The target was a bacterial PadR family transcriptional regulator.

Target sequence: MRADAVRGHLDGLLLAVLEPGPLHGYAIIAAVQRRSGGALELRTGTIYPALQRLERTGLLRSSWDTSAGERRRRSYELTDAGRRSLADERTSWQEFTRAIGSVLNPDAPASPGLAT

Starting minibinder: SPQERKKRILKSLADRLKEAVRNRDVKEAKRLIRQLSPFHPKNAIEDLLAFADKFGKGEMSADSLIFILEDVIGAAM

Co-folded model of the target and the binder:
């Protein structure tokens, strides 16, 4: 997958994988890869600046998890603002992909009558 | 145990990295980042080195670099 194709939606991807519950940074990378069927392989260099930005703007919060003995792992979770931003990202993506799809595949029908 | 030895090595590297960053010693920070290579993918090390370069140019704060380093090192433990 080309990086420029994802760049405008990176924040939405990170918010989406956090919707079910908190994850640490490596688990976020794995969740994006798994849910994309392996198509999206994000790097630490890509996700950590985005995670920092999302926390500074109030869409995520992080906390240290000390339940694994003395080892600490930072977990990230959505705030209420993050959940609203995710909803907006989903709407924007649906509008974008519909518009692009109409240009690229003008004969691709959405109607149930095509297959018959 | 090998896991306790790994944790001690990573904790020592983390502490030394934070000190190098706080002292704005970019050469030492990069040297220490390279020592993380046995514990992390090669592209993660390359990305950390690029962040250290941005830090040295004043394009990334010390706090931001330390935040990233703590997360990457913590993920290996």
């Amino acid at each position: 997958m080309r990086a420029d194709a994802v760049r405008g939606h990176l924040d939405g991807l990170l918010l989406a994988v956090l919707e079910p519950g908190p994850l640490h940074g490596y688990a976020i990378i794995a969740a994006v890869q798994r849910r994309s069927g392996g198509a999206l392989e994000l790097r630490t260099g890509t996700i950590y600046p985005a995670l920092q930005r999302l926390e500074r703007t109030g869409l995520l919060r992080s906390s240290w998890d000390t339940s694994a003995g003395e080892r600490r792992r930072r977990s990230y979770e959505l705030t209420d603002a993050g959940r609203r931003s995710l909803a907006d990202e989903r709407t924007s993506w649906q509008e974008f992909t519909r518009a692009i799809g109409s240009v690229l595949n003008p004969d691709a029908p959405a109607s149930p009558g095509l297959a018959t | 145990s090998p896991q306790e030895r790994k944790k001690r090595i990573l904790k020592s590297l983390a502490d030394r990295l934070k000190e190098a960053v706080r002292n704005r010693d970019v050469k030492e920070a990069k040297r220490l980042i390279r020592q993380l290579s046995p514990f992390h993918p090669k592209n993660a090390i390359e990305d950390l080195l690029a962040f250290a370069d941005k830090f040295g140019k004043g394009e990334m704060s010390a706090d931001s670099l330390i935040f990233i380093l703590e997360d990457v090192i913590g993920a290996a433990m």

All structures and binding outcomes described here were predicted by computation, and none was measured.

Trial 1 made p.Asn43Glu + p.Val72Asn in the binder. Asn43 had formed a backbone hydrogen bond to target Arg43, and Val72 had rested against target Tyr48. The variant underperformed the starting design in silico and yielded no reliable binding pose. A polar amide may have suited the tyrosine ring less well than valine, but the mutations were not tested separately. The start remained the running best.

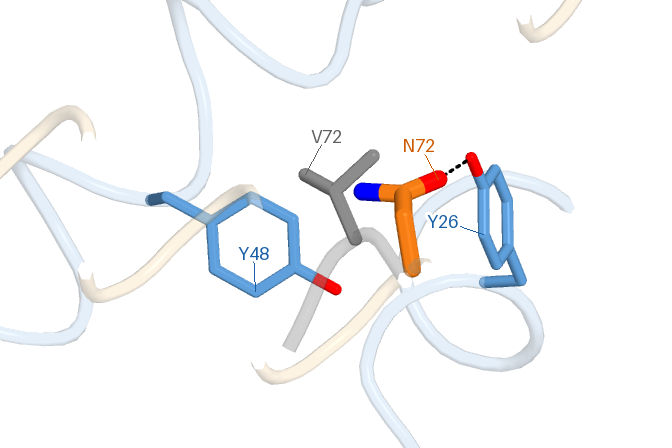
Binder p.Val72Asn beside target Tyr26 and Tyr48, with the old side chain gray, the new one orange and target residues blue. Throughout, dashed lines are the polar contacts of just the one model drawn; the text counts only contacts that most of the models share.

Trial 2 combined p.Phe67Met + p.Asp71Leu in helix 4. Phe67 had contacted target Gln52, Arg74 and Tyr76, while Asp71 had touched target Tyr48 and Arg74 and hydrogen-bonded to Tyr76. The pair was predicted to be damaging, and the binder could not be placed with confidence. Leucine's inability to form side-chain hydrogen bonds was one plausible cause.

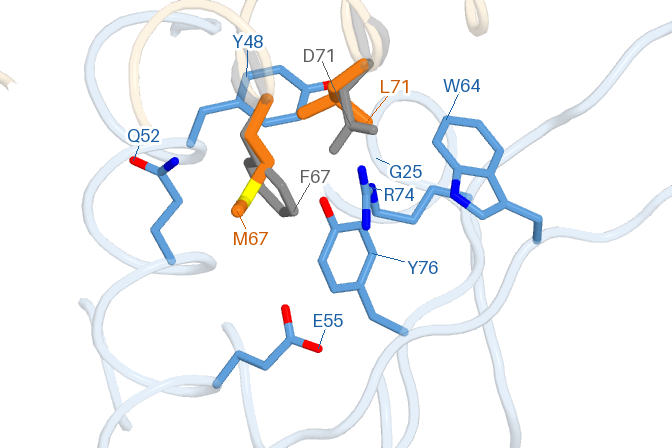
Binder p.Phe67Met + p.Asp71Leu, overlaid on the earlier pose, near target Tyr48, Arg74 and Tyr76.

Trial 3 introduced p.Glu46Asp + p.Ala76Leu. Glu46, in helix 3, had formed a salt bridge with target Arg43, whereas Ala76, in helix 4, had no lasting partner. The mutations were predicted to be tolerated, without gain, and were not kept. The shorter Asp46 only grazed target Arg43, Leu76 brushed target Arg71, and binder His40 gained packing and a hydrogen bond with target Tyr26. Losses and gains may have cancelled.

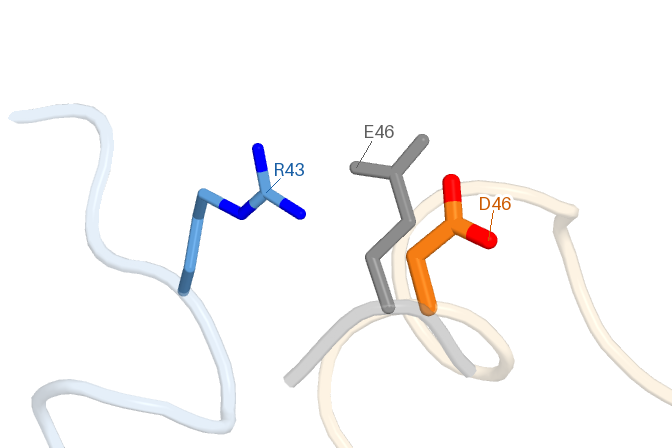
Binder p.Glu46Asp beside target Arg43.

Trial 4, p.Glu46Gln + p.Phe51Tyr, changed the same partner of target Arg43 and a helix 3 ring that had lain against target Gly45 and Pro49. It was inferior by the score, with no dependable pose. Neutralizing the glutamate or adding a hydroxyl at a close nonpolar contact could each have been responsible.

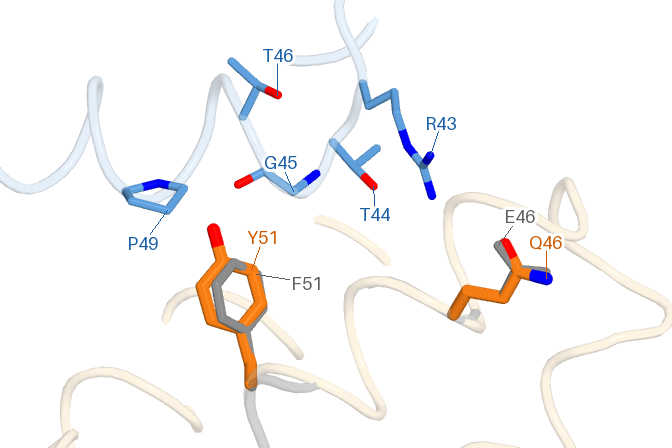
Binder p.Glu46Gln + p.Phe51Tyr, overlaid on the earlier pose, near target Arg43, Gly45 and Pro49.

Trial 5 tested p.Glu46Arg + p.Ile68Ala. Glu46 had paired with target Arg43, and Ile68, in helix 4, had leaned on target Tyr48 and Gln52. This variant underperformed in silico, and its placement was uncertain. Possible causes were repulsion between the arginines and the loss of isoleucine's bulk.

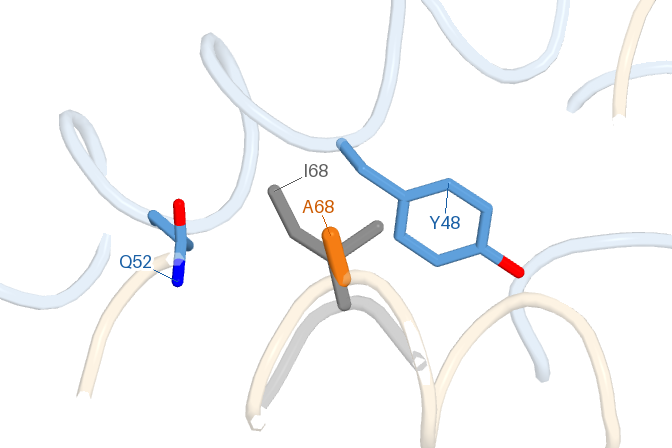
Binder p.Ile68Ala, overlaid on the earlier pose, with target Tyr48 and Gln52.

Trial 6 made p.Ile73Asp + p.Met77Trp. Ile73, in helix 4, had no persistent target contact, and the terminal Met77 had only skimmed target Arg71. The combination was predicted to be damaging. No trustworthy pose emerged, and the old contacts did not explain why, although replacing a hydrophobic residue with a charge might have disturbed the binder's own fold.

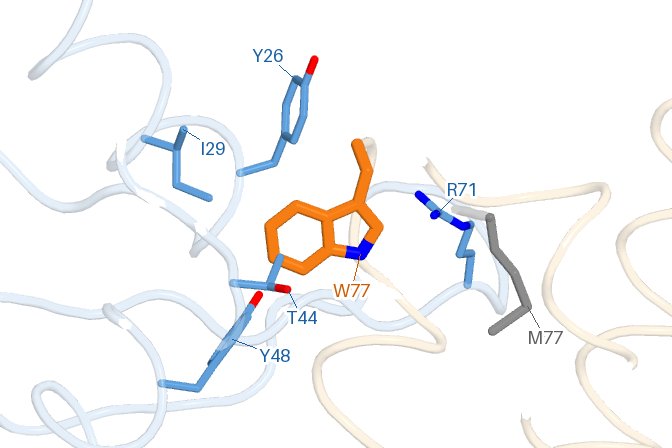
Binder p.Met77Trp, overlaid on the earlier pose, with target Tyr26, Tyr48 and Arg71.

Trial 7 paired p.Asp47Leu + p.Phe67Tyr. Asp47, in helix 3, had made a salt bridge to target Arg43 and a hydrogen bond to the backbone of target Gly45, while Phe67 had touched target Gln52, Arg74 and Tyr76. By the score the result was inferior, and its pose was unresolved. Leucine could reproduce neither polar interaction, a likely cost, though the added hydroxyl may also have mattered.

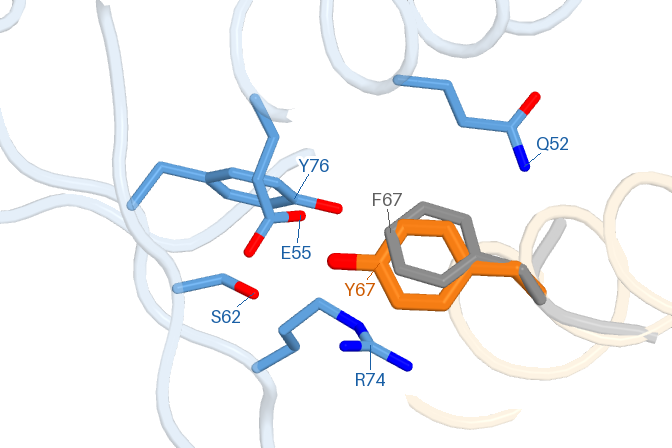
Binder p.Phe67Tyr, overlaid on the earlier pose, among target Gln52, Arg74 and Tyr76.

Trial 8 introduced p.Ala44Asn + p.Phe51Thr in helix 3. Ala44 had scarcely reached target Thr44, and Phe51 had covered target Gly45 and Pro49. The variant matched the running best in silico and was set aside. Asn44 met target Tyr26, and Thr51 hydrogen-bonded to target Thr44 and the Gly45 backbone. These gains perhaps offset the lost links from binder Glu46 to target Arg43 and from binder Asp47 to target Gly45.

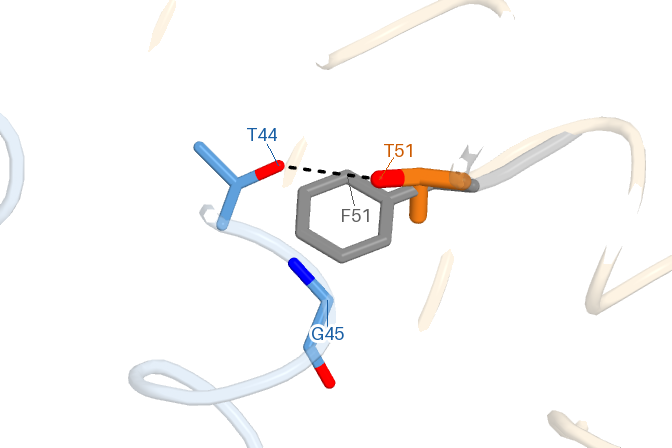
Binder p.Phe51Thr near target Thr44 and Gly45, with the old binder overlaid on the new pose.

Trial 9 made p.Val72Ile + p.Gly74Glu in helix 4. Val72 had contacted target Tyr48, while Gly74 had lightly touched target Arg72 and Arg73. The pair was predicted to be tolerated but was not carried forward. Ile72 reached target Thr44 as well as Tyr48, and Glu74 lay against target Trp64 and formed a salt bridge with target Arg72. The added contacts did not account for the unchanged outcome.

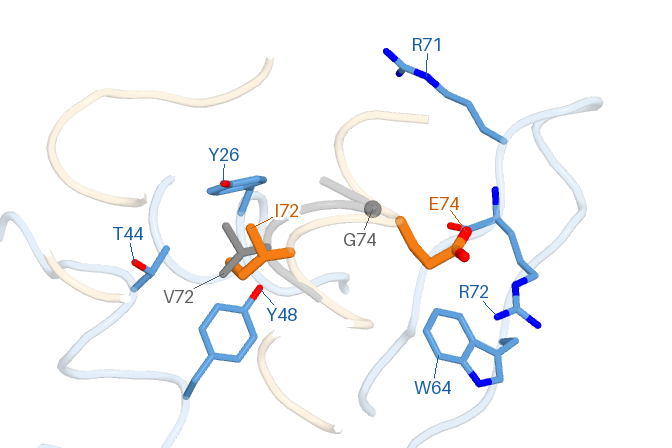
Binder p.Val72Ile + p.Gly74Glu with target Thr44, Tyr48, Trp64 and Arg72.

Trial 10, p.Asn43Ser + p.Ala76Ser, replaced an asparagine with a backbone hydrogen bond to target Arg43 and an alanine with no regular partner. The variant was about level by the score, so the start stayed the running best. Ser43 retained the bond, presumably because it required no particular side chain. Ser76 remained unengaged, and binder Asp71 lost its contacts with target Arg74 and Tyr76.

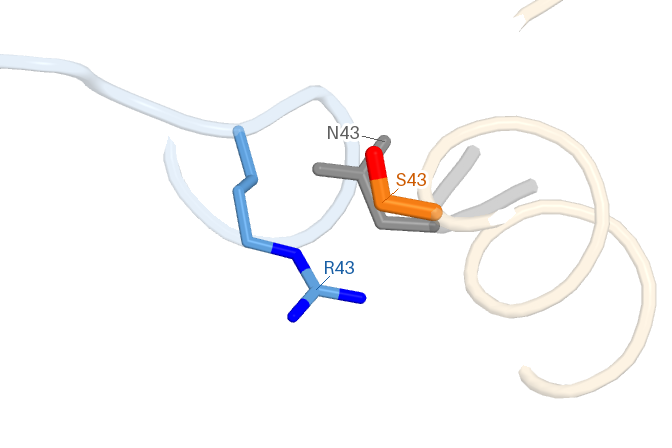
Binder p.Asn43Ser beside target Arg43.

Trial 11 combined p.Lys11Asn + p.Ala44Thr. Lys11, in helix 1, had made no lasting target contact, and Ala44 had grazed target Thr44. The variant outperformed the start in silico by a large margin and became the running best. In a shifted pose, Asn11 hydrogen-bonded to target Arg71, and binder Thr44 packed against and hydrogen-bonded to target Tyr26. Binder Asp15 gained a salt bridge to target Arg71, which also came near binder Lys18, while binder Ser64 and Phe67 let go of target Gln52. Removing a positive charge may have admitted the arginine, and threonine offered the tyrosine both a methyl and a hydroxyl, but neither effect was isolated.

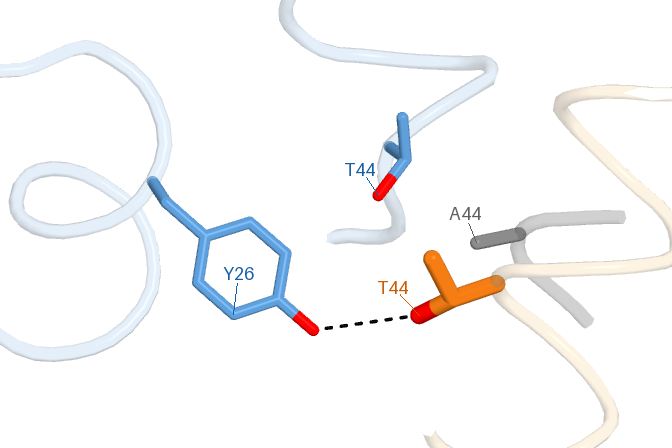
Binder p.Ala44Thr beside target Tyr26 and Thr44.

Trial 12 applied p.Asn43Ser + p.Thr44Ala to this design. Asn43 had held its backbone bond to target Arg43, and binder Thr44 had engaged target Tyr26. The change was predicted to be damaging. Ser43 preserved the bond, but Ala44 hardly reached the tyrosine, and salt bridges to target Arg71 and Arg73 disappeared. Since Ser43 had been tolerated earlier, losing threonine was the likelier cause.

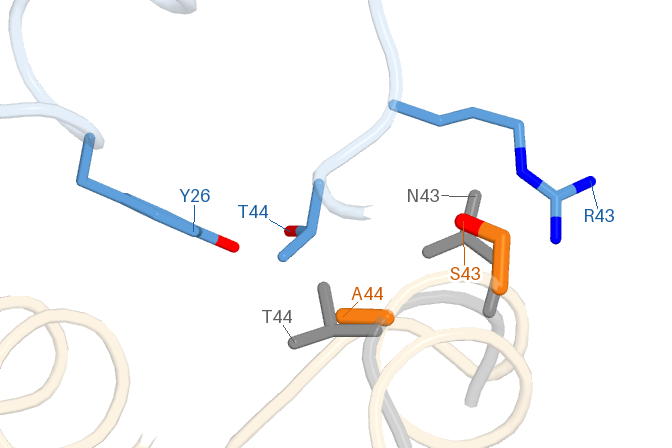
Binder p.Asn43Ser + p.Thr44Ala with target Tyr26, Arg43 and Thr44.

Trial 13 tested p.Asn11Glu + p.Phe51Arg. Asn11 had hydrogen-bonded to target Arg71, and Phe51 had covered target Thr44, Gly45 and Pro49. The variant was inferior by the score. Glu11 found no stable partner despite its charge, Arg51 made only glancing contact, and binder Asp47 lost its hold on target Thr44 and Gly45. A flexible, charged arginine probably fitted this patch less well than a flat ring.

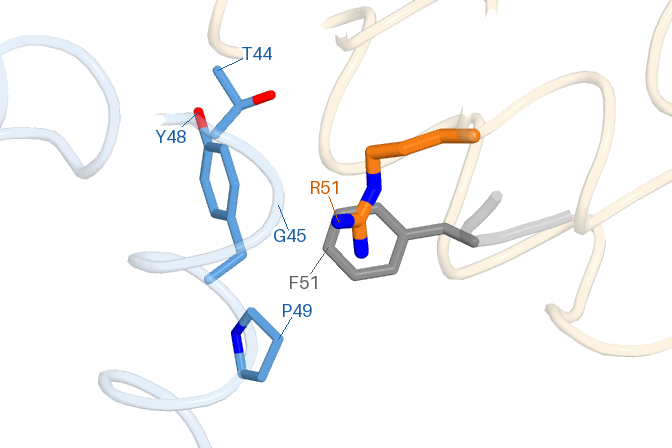
Binder p.Phe51Arg near target Thr44, Gly45, Tyr48 and Pro49.

Trial 14 made p.Phe67Glu + p.Glu70Leu in helix 4. Phe67 had by now settled against target Trp64 and Arg74, and Glu70 had formed a salt bridge with target Arg71. The pair was predicted to be strongly advantageous and was carried forward. Glu67 kept both packing contacts and added a salt bridge to target Arg74 and a hydrogen bond to target Tyr76, while Leu70 lay against target Trp64. Binder Asp47 gained a hydrogen bond to target Thr44, although binder Asp15 lost its salt bridge and binder Thr44 its hydrogen bond. The exchange seemed to match each surface better, with an acid by the arginine and a hydrocarbon by the tryptophan.

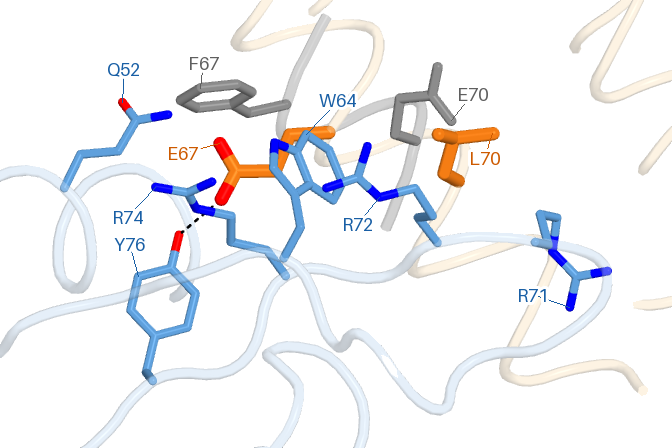
Binder p.Phe67Glu + p.Glu70Leu with target Trp64, Arg71, Arg74 and Tyr76.

Trial 15 introduced p.Glu67Asp + p.Met77Ile. Glu67 had engaged target Trp64, Arg74 and Tyr76, and Met77 had rested on target Arg71. Predicted to be tolerated, the mutations left the running best unchanged. Asp67 kept the salt bridge and tryptophan contact but not the hydrogen bond, Ile77 disengaged, and binder Leu70 slipped off target Trp64. The lost contacts were apparently dispensable in this setting.

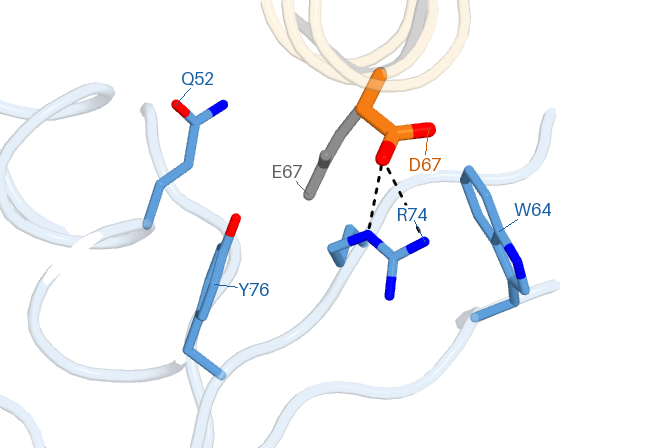
Binder p.Glu67Asp among target Trp64, Arg74 and Tyr76.

Trial 16 paired p.Lys18Glu + p.Glu67Val. Lys18, in helix 1, had no consistent partner, whereas Glu67 had contacted target Trp64, Arg74 and Tyr76. The variant was superior by the score and became the running best. Glu18 formed a salt bridge with target Arg72, and binder Asn11, Ala14 and Asp15 gained contacts with target Arg71. Val67 gave up the polar bonds but still sat against target Trp64 and Arg74, suggesting that this position did not require a charge. The more acidic helix 1 plausibly suited the arginine-rich loop, though its contribution was not tested alone.

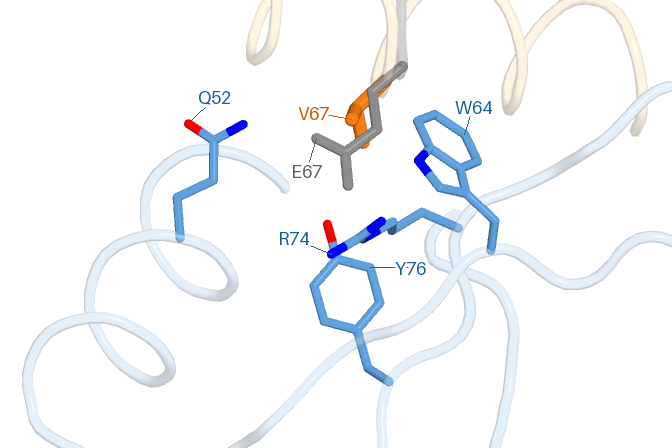
Binder p.Glu67Val among target Trp64, Arg74 and Tyr76.

Trial 17 made p.Thr44Asn + p.Phe51Thr. Binder Thr44 had only lightly touched target Tyr26 and Thr44, while Phe51 had spanned target Thr44, Gly45, Tyr48 and Pro49. In silico, the variant underperformed. Asn44 hydrogen-bonded to target Tyr26, but Thr51 made no sustained contact, and binder Asn43 lost its bond to target Arg43. The same two residues had been tolerated in trial 8, where Thr51 found hydrogen-bond partners, so the cost probably depended on the pose and surrounding sequence.

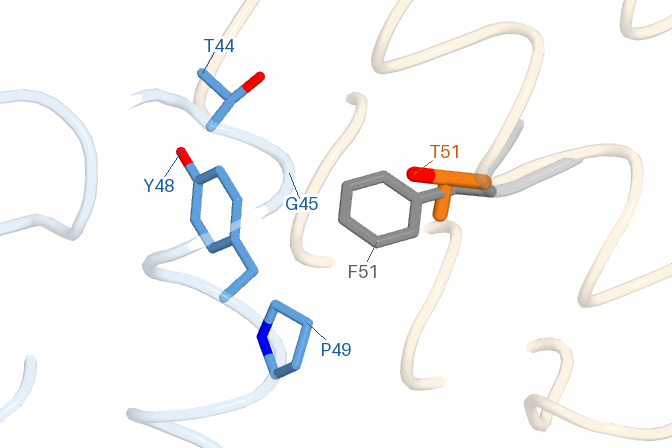
Binder p.Phe51Thr near target Thr44, Gly45, Tyr48 and Pro49.

Trial 18 tested p.Asn43Tyr + p.Phe51Ile. Asn43 had both touched and hydrogen-bonded to target Arg43, and Phe51 had covered the same patch around target Gly45. The combination was predicted to be damaging. Tyr43 touched the arginine without the bond, and Ile51 only brushed target Gly45. Binder Glu46 lost its salt bridge, and binder Val72 left target Tyr48. Either change in shape could have unsettled helix 3.

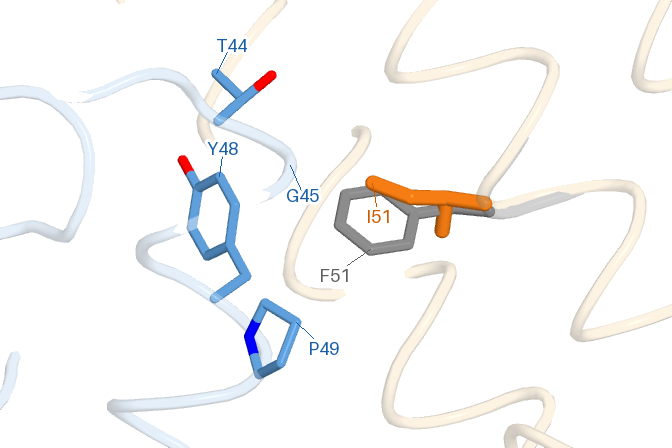
Binder p.Phe51Ile near target Thr44, Gly45, Tyr48 and Pro49.

The best design overall came from trial 16 and carried p.Lys11Asn + p.Lys18Glu + p.Ala44Thr + p.Phe67Val + p.Glu70Leu relative to the start. It was far superior to the start by the score, and its interface was predicted with confidence.

Final sequence: SPQERKKRILNSLADRLEEAVRNRDVKEAKRLIRQLSPFHPKNTIEDLLAFADKFGKGEMSADSLIVILLDVIGAAM

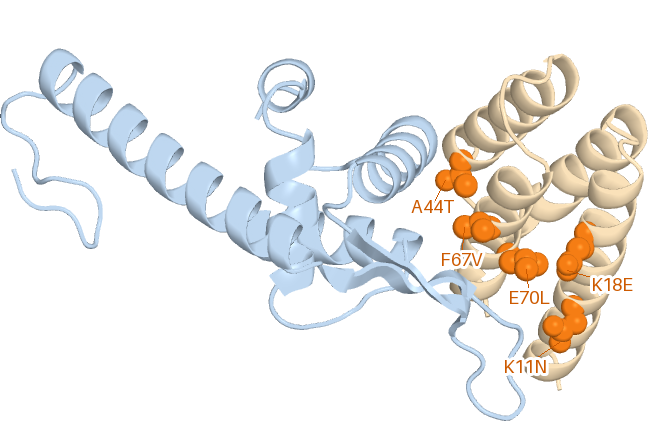
The whole final complex, with the target pale blue, the binder pale orange and side chains that differ from the start as orange spheres.

Against this target, the predictions favored an interface spread over three binder helices, although paired mutations left individual preferences as inferences. On helix 1, they favored a neutral amide at position 11 and acids at 15 and 18, facing target Arg71 and Arg72. On helix 3, they favored acids at 46 and 47 for target Arg43, asparagine or serine at 43, threonine at 44 near target Tyr26, and phenylalanine at 51 over target Gly45 and Pro49.

On helix 4, the preferred design set nonpolar residues at 68, 72 and 75 against target Tyr48 and Tyr26. Binder Asp71 supplied hydrogen bonds to target Tyr48 and the backbone of Gly25 and Tyr26, plus a salt bridge to target Arg73. With leucine at 70, position 67 accepted valine or either acid beside target Trp64 and Arg74.

The predictions disfavored combinations that put arginine at binder position 46 or 51, removed the charge at 46, 47 or 71, shrank Ile68, made Val72 or Ile73 polar, or replaced Phe51 once helix 1 was engaged. Added contacts alone did not guarantee stronger predicted binding.